Researcher: The surface this antibody Fv covers is a patchwork of loops and helices, rich in charged side chains, on a putative ankyrin-repeat protein from Plasmodiidae.

The target sequence is: MFNYERIFINEDTVSEMTIEDVKKLKPYWNVQIANFKENSNEPVFTLLQMAILLNKKTIVGYLLARRGLDINALSRNNQTALMIACEKKVPLDWIEAILKKGGDLGINIKDDYEETALDKCNTNSKAYHLLLKYGALENGKPSKYGDSLWLNVCGCGTRYYK

The starting Fv is: VH: QVQLVQSGAEVKKPGASVKVSCKAFGYTLTDSTIHWVRQAPGQGLEWVGWITFNSGITRYAQKFQGRVTMTRDTSISTAYMELSRLRSDDTAVYYCARRPLFSDVDLHSWGQGTMVTVSS VL: DIQMTQSPSSVSASVGDRVTIACQASQYIEYRLNWYQQRPGKAPQLLIYKADNLQSGVPSRFSGSGSGTDFTLTINSLQPEDFATYYCQQYDRGTYTFGGGTKLEIK

A model of the two together, with the target as the first chain:
């Protein structure tokens, strides 16, 4: 039986991380280990999610290239990296990289507020249209924009819907 | 610490509109969803809707659909709620409240409330 | 819409008493329930989030429990400042619904 170390880091720690520090955290890439100091009762975010929130381009780029990263790992509020990227209005190429990493398989996951990544996007943005192209459901219905692939991904014990 | 400061009390006649503001001090609202909740005198809390500050996406309670418009101005960290075709039963204190994107905590920062009185 | 039923609507109690307040959702909401305290003339304040997580700065005499449709707020050893109105609130399905409130009065 293994007891993993409890890791709980804040925005200052993530802001100062080198790629070597990120590598040392590989056992924790897919679990919630980070939160802001203001709300520091519990870890909420994965490392990738916090790096997106802090606009840490080098860390984001490194993690998106890793085979061991679960791009659909959930925050404590059941949010994906894609949802966070959409809400932060990150560059469109980040959103597309997340989608190509397998984020499209979780594109219709609903968070604790019953919101998808599409719900986080401004309806007249390029990001909104890109999500529809990758299979996001508009108001719970298949979009008529472009070619969409409807994927059902069953994560047993998760909140997302097929 | 987040402070939300709302515009002052309003007295309106039936059929008019009111626009209440909610300004944040001490941070930007870009990583927040702003909710509006009202409370008629002596009554409970009633959710009106929310707006995502960064994206401007809205969701309204069905009761208010068609009469409420929520907007924001990102340059001054201010959210707005406009309620049209006012009726006497819209008389209430209107609160804004913040849900932070970056926590599993919900509406923990509330404005002081704005009394809107609708009378003939 | 998900309806939230609070009981009791009011309760009289003395300082030092233990009080429980119940909240029932009309549909399954898992853990998507918050509790608020409102003192007269003041904005609501968050006490409990995600059914059983104590908000920062809230005294440990407050606790939440329950899941699914049935939820409980418990106040151990009431203090004078606890006499207020308490609301549950669900956030499932992208909309918010408050319970009718429970007014806690000094006996």
């Amino acid at each position: 039986m293994f007891n993993y170390e409890r890791i709980f880091i804040n925005e200052d720690t993530v802001s100062e991380m080198t790629i070597e520090d990120v590598k040392k955290l590989k056992p924790y890439w897919n679990v919630q280990i980070a939160n802001f100091k203001e709300n520091s009762n519990e870890p909420v975010f994965t490392l990738l999610q916090m790096a997106i929130l802090l606009n840490k381009k080098t860390i984001v780029g490194y993690l998106l290239a890793r085979r061991g990263l679960d791009i659909n790992a959930l925050s404590r509020n059941n949010q994906t990296a894609l949802m966070i990227a959409c809400e932060k209005k990150v560059p469109l190429d980040w959103i597309e990289a997340i989608l190509k990493k397998g984020g499209d398989l979780g594109i219709n996951i609903k968070d604790d507020y019953e919101e998808t990544a599409l719900d986080k996007c401004n309806t007249n943005s390029k990001a909104y249209h890109l999500l529809l192209k990758y299979g996001a459901l508009e108001n719970g219905k298949p979009s008529k924009y472009g070619d969409s692939l409807w994927l059902n991904v069953c994560g047993c014990g998760t909140r997302y819907y097929k | 610490q987040v402070q939300l400061v709302q515009s002052g009390a309003e007295v309106k006649k039936p059929g008019a509109s009111v626009k209440v503001s909610c300004k944040a001090f001490g941070y930007t609202l870009t990583d927040s969803t702003i909710h509006w909740v009202r409370q008629a005198p002596g009554q409970g809390l009633e959710w009106v809707g929310w707006i995502t500050f960064n994206s401007g996406i809205t969701r309204y309670a069905q009761k208010f659909q068609g009469r409420v418009t929520m907007t924001r101005d990102t340059s001054i960290s201010t959210a707005y709620m406009e309620l049209s075709r006012l009726r006497s039963d819209d008389t209430a204190v209107y609160y804004c409240a913040r849900r932070p994107l970056f926590s599993d905590v919900d509406l923990h920062s509330w404005g002081q409330g704005t009394m809107v009185t609708v009378s003939s | 819409d998900i309806q939230m039923t609070q009981s009791p609507s009011s309760v009289s109690a003395s300082v030092g008493d233990r009080v429980t307040i119940a909240c029932q959702a009309s549909q399954y909401i898992e853990y998507r329930l918050n509790w608020y305290q409102q003192r007269p003339g003041k904005a609501p304040q968050l006490l409990i989030y995600k059914a059983d997580n104590l908000q920062s700065g809230v005294p440990s005499r407050f606790s939440g429990s329950g899941s699914g449709t049935d939820f409980t707020l418990t106040i151990n050893s009431l203090q004078p400042e606890d006499f207020a109105t308490y609301y549950c609130q669900q956030y499932d399905r992208g909309t918010y619904t408050f319970g009718g409130g429970t007014k806690l009065e000094i006996k």

Modeller: Every structure and outcome here is a computed prediction, not a measurement. Numbering runs sequentially along each chain, and each mutant is compared with the template, the best design so far.

Researcher: Is light-chain Arg32 to Glu, in CDR-L1, a gain, a loss or neutral for binding?

Modeller: A large predicted loss. Arginine forms a salt bridge with target Asp112 and hydrogen-bonds to its backbone. The mutant has no reliable pose, probably because glutamate sets one negative charge against another.

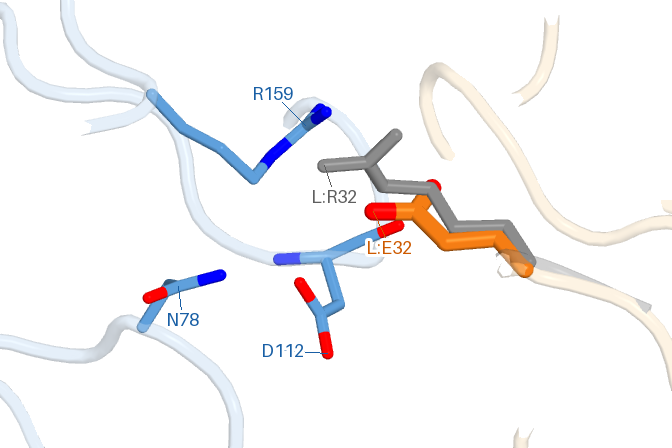
Light-chain Arg32 to Glu on the template's pose, with the old side chain gray, the new orange, and target Asn78, Asp112 and Arg159 blue. Here and below, any dashes link polar atoms that lie close in one sampled model; only those that persist from model to model count as bonds in the text.

Researcher: Would ordering light-chain Tyr96 to Arg, in CDR-L3, give me a better binder?

Modeller: No, it is predicted to be far worse. Tyrosine only grazes target Tyr113, yet the mutant cannot be placed with confidence. So slight a contact doesn't explain the result.

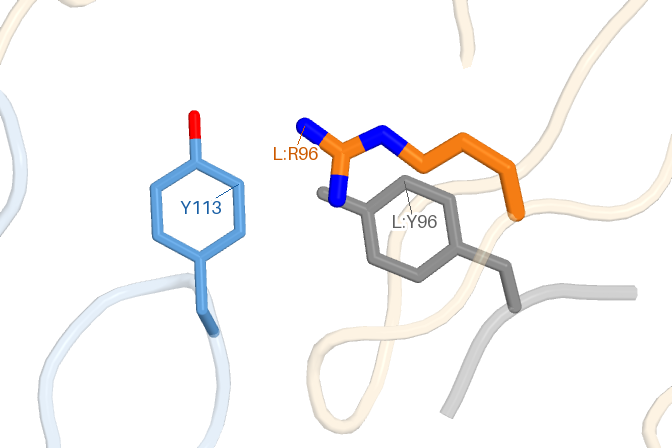
Light-chain Tyr96 to Arg, with target Tyr113.

Researcher: With heavy-chain His108 to Thr, in CDR-H3, would binding get stronger?

Modeller: Yes, it is expected to, and this mutant becomes the template. Histidine brushes target Asn39, while threonine makes no lasting contact, so the reason is unclear.

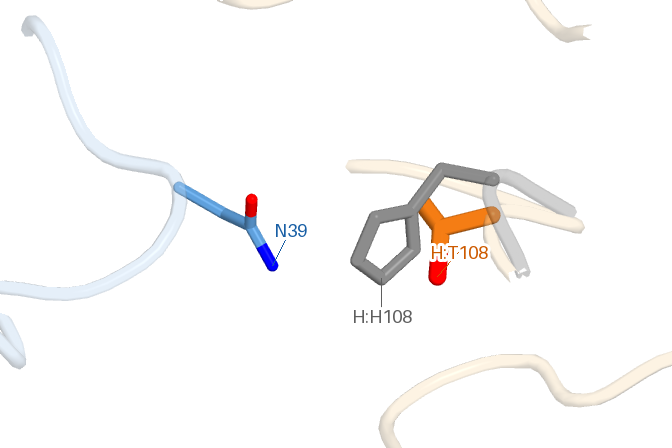
Heavy-chain His108 to Thr, with target Asn39.

Researcher: Rate light-chain Lys50 to Asn, in CDR-L2, as positive, negative or null for affinity.

Modeller: Strongly negative, by prediction. Lysine pairs with target Asp112 and hydrogen-bonds to the backbone of target Arg76. Shorter, neutral asparagine leaves the pose uncertain, plausibly for lack of reach and charge.

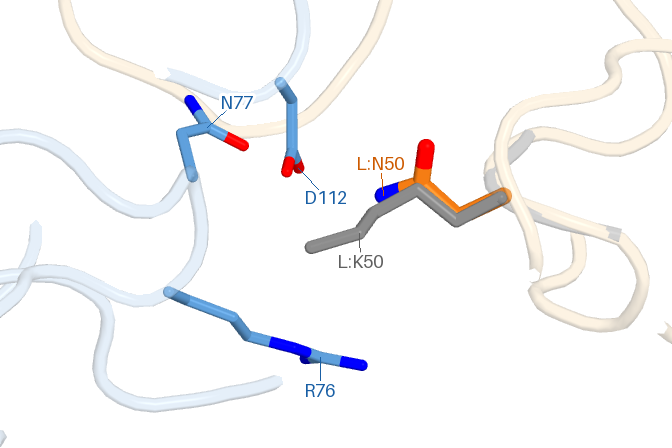
Light-chain Lys50 to Asn on the template's pose, with target Arg76, Asn77 and Asp112.

Researcher: Does heavy-chain Val105 to Gln in CDR-H3, with light-chain Gln55 to Leu in CDR-L2, bind worse than the template?

Modeller: No, it is modelled as better, and both mutations carry forward. Valine hardly reaches target Asn39, whereas glutamine rests against it and hydrogen-bonds to its backbone. Light-chain Lys50 also gains a hydrogen bond to target Asn77. Light-chain position 55 has no steady contact either way, but neither mutation can be credited alone.

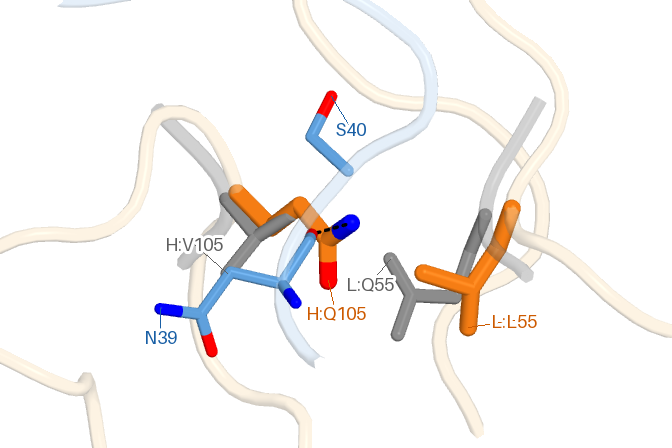
Heavy-chain Val105 to Gln and light-chain Gln55 to Leu, with target Asn39 and Ser40.

Researcher: How would you label heavy-chain Asp104 to Ile, in CDR-H3: gain, loss or neutral?

Modeller: A large computed loss. Aspartate lies against target Val44 and Arg76, forming a salt bridge with the arginine. Isoleucine cannot answer that charge, which may be why no convincing pose emerges.

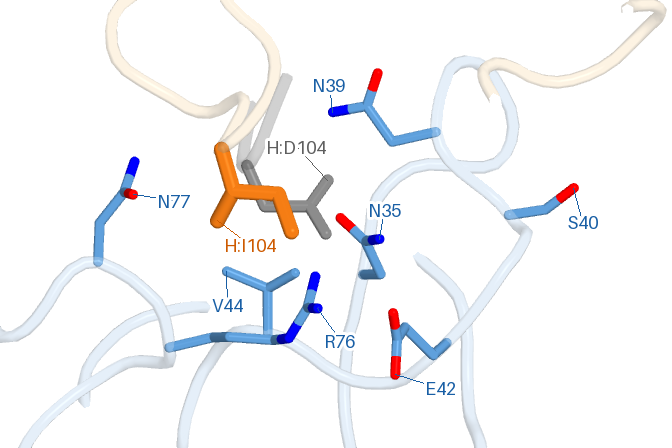
Heavy-chain Asp104 to Ile, with target residues including Val44, Arg76 and Asn77.

Researcher: Would light-chain Tyr49 to Val in the framework, plus light-chain Arg93 to Lys in CDR-L3, give a better binder?

Modeller: No, a worse one is predicted. Lysine keeps arginine's contact with target Glu114, but valine loses tyrosine's faint touch on target Ser40. Hydrogen bonds to the target backbone at Asn39 and Arg76 disappear too. The tyrosine may support neighbouring loops, though the mutations' effects cannot be separated.

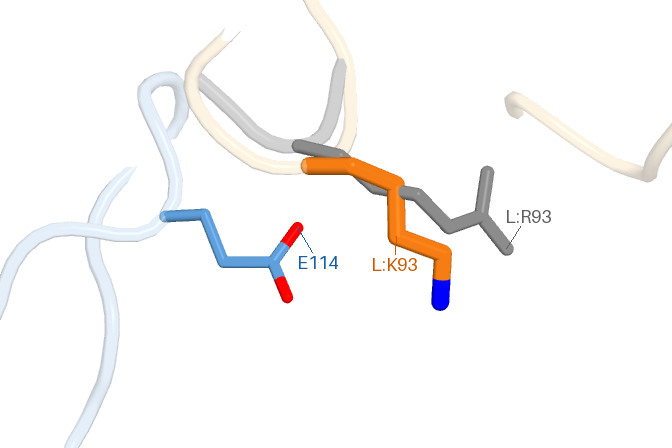
Light-chain Arg93 to Lys, with target Glu114.

Researcher: If the binder carried light-chain Tyr91 to Gly, in CDR-L3, would binding strengthen?

Modeller: No, it is expected to weaken sharply, with no dependable pose. The ring sits against target Tyr113, and glycine presumably leaves a hollow there.

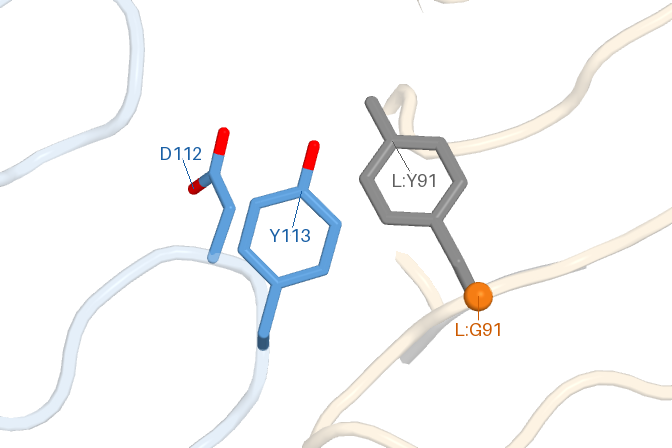
Light-chain Tyr91 to Gly on the template's pose, with target Asp112 and Tyr113.

Researcher: Is heavy-chain Gln105 to His positive, negative or null for affinity?

Modeller: Very negative, as modelled. Glutamine contacts target Asn39 and bonds to its backbone, while the histidine mutant has no clear placement. Valine is tolerated without that bond, so the rigid ring may simply fit badly.

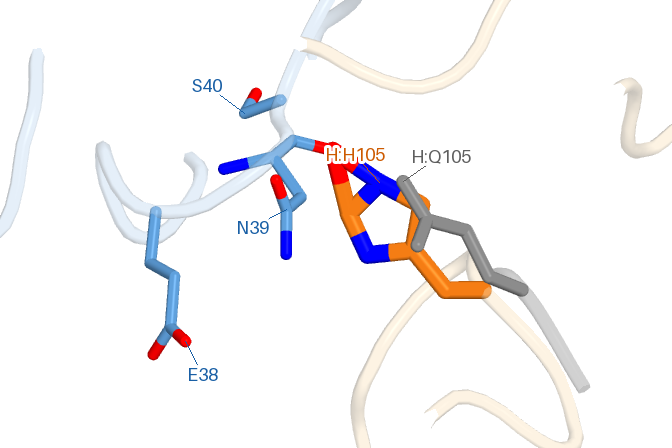
Heavy-chain Gln105 to His, with target Glu38, Asn39 and Ser40.

Researcher: Is heavy-chain Asp31 to Gln, in CDR-H1, worse at binding than the template?

Modeller: Yes, far worse in the prediction. A salt bridge with target Lys88 dwindles to a glancing contact, and heavy-chain Gln105 loses its hydrogen bond. The negative charge appears to matter.

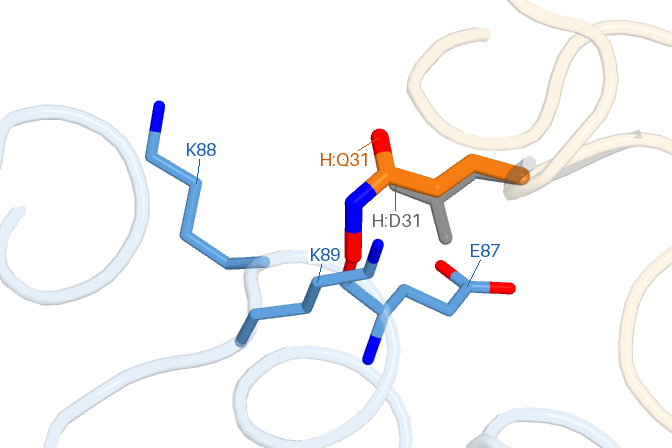
Heavy-chain Asp31 to Gln, the template laid onto the mutant's pose, with target Glu87, Lys88 and Lys89.

Researcher: Label heavy-chain Thr52 to Asn, in CDR-H2, as gain, loss or neutral.

Modeller: A predicted gain, making this the template. Threonine has no steady target contact, whereas asparagine hydrogen-bonds to target Glu87, on a helix. Its longer reach probably brings a donor to the acid, outweighing the lost contact between light-chain Arg93 and target Glu114.

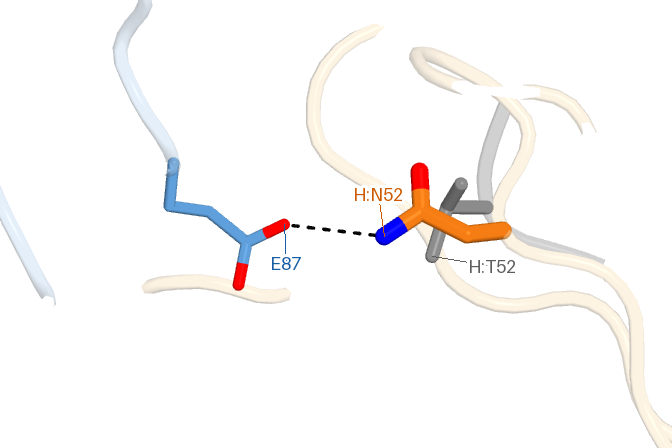
Heavy-chain Thr52 to Asn, with target Glu87.

Researcher: Would ordering heavy-chain Asp104 to Leu improve on what I have now?

Modeller: No, the computed result is a worse binder. Leucine still lies against target Val44 and Arg76, but the salt bridge goes, as does the hydrogen bond from light-chain Asn53 to that arginine. As with isoleucine, hydrophobic bulk seems a poor substitute for charge.

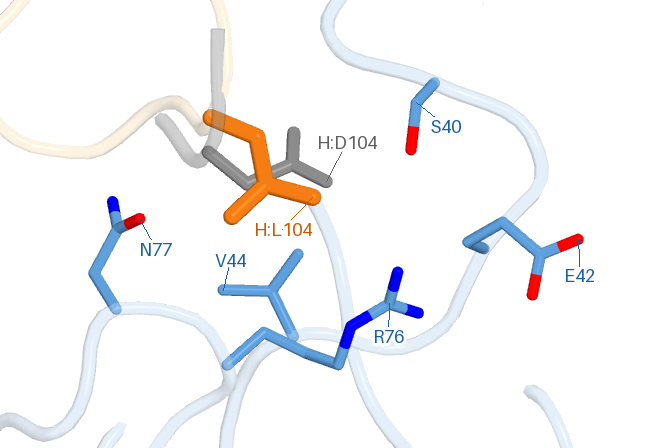
Heavy-chain Asp104 to Leu, with target residues including Glu42, Val44 and Arg76.

Researcher: Would heavy-chain Ser103 to Gly, in CDR-H3, make binding stronger?

Modeller: No, it is predicted to weaken. Its backbone hydrogen bond to target Asn77 survives, but light-chain Lys50 loses its own bond to that residue and its packing against target Arg76. Glycine may loosen the loop and unsettle its neighbours.

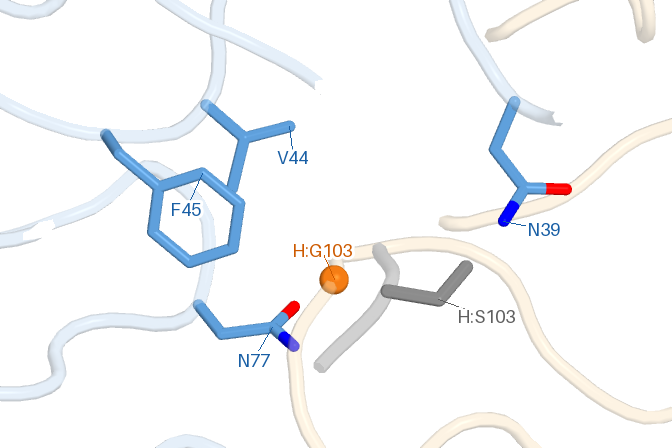
Heavy-chain Ser103 to Gly, with target Asn39, Val44, Phe45 and Asn77.

Researcher: How does heavy-chain Asn52 to Ile rate for affinity?

Modeller: Strongly negative, in the model. Isoleucine cannot replace the hydrogen bond to target Glu87, and no trustworthy pose appears. Since threonine manages without that bond, a nonpolar side chain beside the acid probably adds its own penalty.

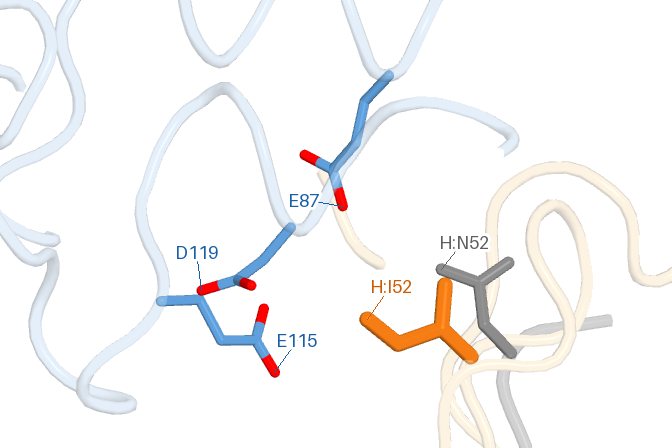
Heavy-chain Asn52 to Ile, with target Glu87, Glu115 and Asp119.

Researcher: Does light-chain Asp92 to Leu, in CDR-L3, bind worse than the template?

Modeller: No, it is predicted to be about equivalent, so the template stays. Aspartate has no persistent contact, and leucine only skims target Glu114. Extra packing by heavy-chain Gln105 and light-chain Arg93 brings no clear benefit.

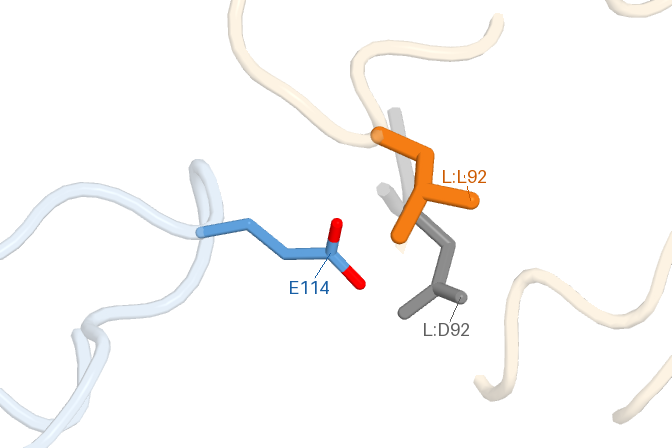
Light-chain Asp92 to Leu, with target Glu114.

Researcher: Gain, loss or neutral for light-chain Tyr31 to His, in CDR-L1, together with light-chain Lys50 to Gly?

Modeller: A large modelled loss. Tyrosine hydrogen-bonds to target Asn78 and Asp112, while lysine engages target Arg76, Asn77 and Asp112. The mutant lacks a credible pose, probably because this network breaks, though the blame cannot be divided.

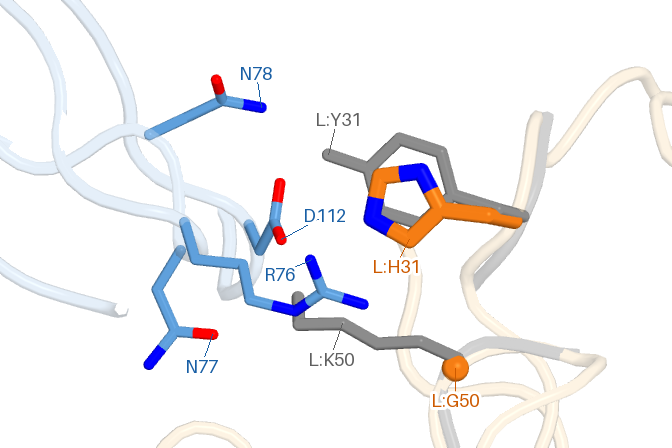
Light-chain Tyr31 to His and Lys50 to Gly on the template's pose, with target Arg76, Asn77, Asn78 and Asp112.

Researcher: Would heavy-chain Asn54 to Asp, in CDR-H2, with light-chain Tyr91 to Trp give me a better binder?

Modeller: No, a far worse one is expected. Aspartate trades a backbone hydrogen bond to target Lys89 for a salt bridge, and tryptophan keeps tyrosine's contacts with target Asp112 and Tyr113. However, other light-chain contacts with target Arg76 and Asp112 are lost. The larger ring may displace its neighbours, but either mutation could be responsible.

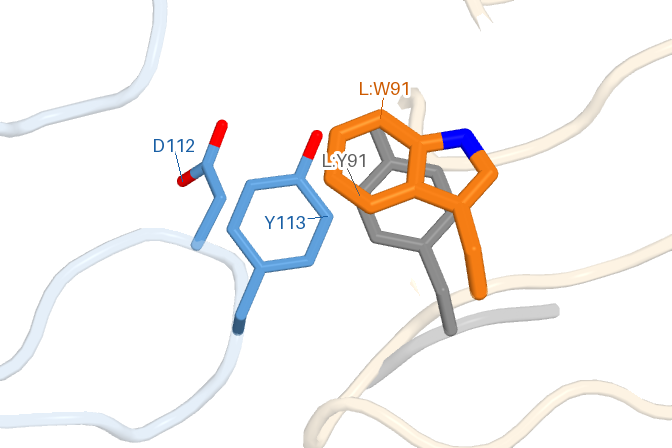
Light-chain Tyr91 to Trp, with target Asp112 and Tyr113.

Researcher: Which design ranks best overall?

Modeller: The one with heavy-chain Thr52 to Asn, Val105 to Gln and His108 to Thr, plus light-chain Gln55 to Leu. It is predicted to be far better than the start, with a confidently modelled interface.

Its sequence is: VH: QVQLVQSGAEVKKPGASVKVSCKAFGYTLTDSTIHWVRQAPGQGLEWVGWINFNSGITRYAQKFQGRVTMTRDTSISTAYMELSRLRSDDTAVYYCARRPLFSDQDLTSWGQGTMVTVSS VL: DIQMTQSPSSVSASVGDRVTIACQASQYIEYRLNWYQQRPGKAPQLLIYKADNLLSGVPSRFSGSGSGTDFTLTINSLQPEDFATYYCQQYDRGTYTFGGGTKLEIK

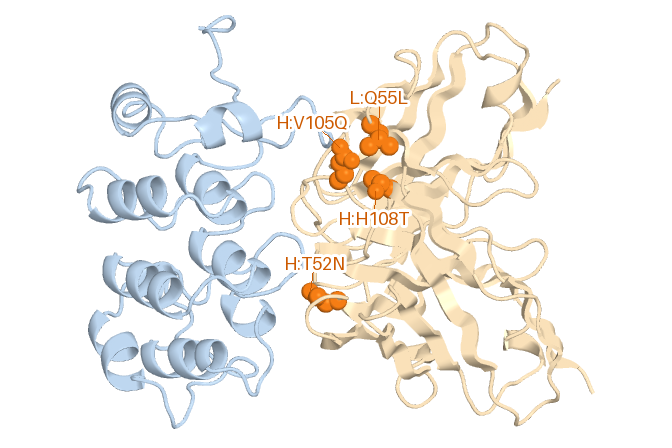
The final complex, with the target pale blue, the binder pale orange and side chains that differ from the start as orange spheres.

Researcher: What does this target want from a binder?

Modeller: The predictions favor matched charges: light-chain Arg32 and Lys50 at target Asp112, heavy-chain Asp104 at target Arg76, and heavy-chain Asp31 at target Lys88. They also favor a hydrogen-bonding amide, heavy-chain Asn52, facing target Glu87, and an aromatic ring, light-chain Tyr91, against target Tyr113.

Around these, they prefer heavy-chain Ser103, Gln105 and Thr108 and light-chain Tyr96, although direct contacts explain these less well, and the glutamine's bond to target Asn39 does not persist in the final model. They argue against neutralizing or reversing the paired charges, putting hydrophobic side chains at heavy-chain positions 52 and 104, or cutting interface residues back to glycine.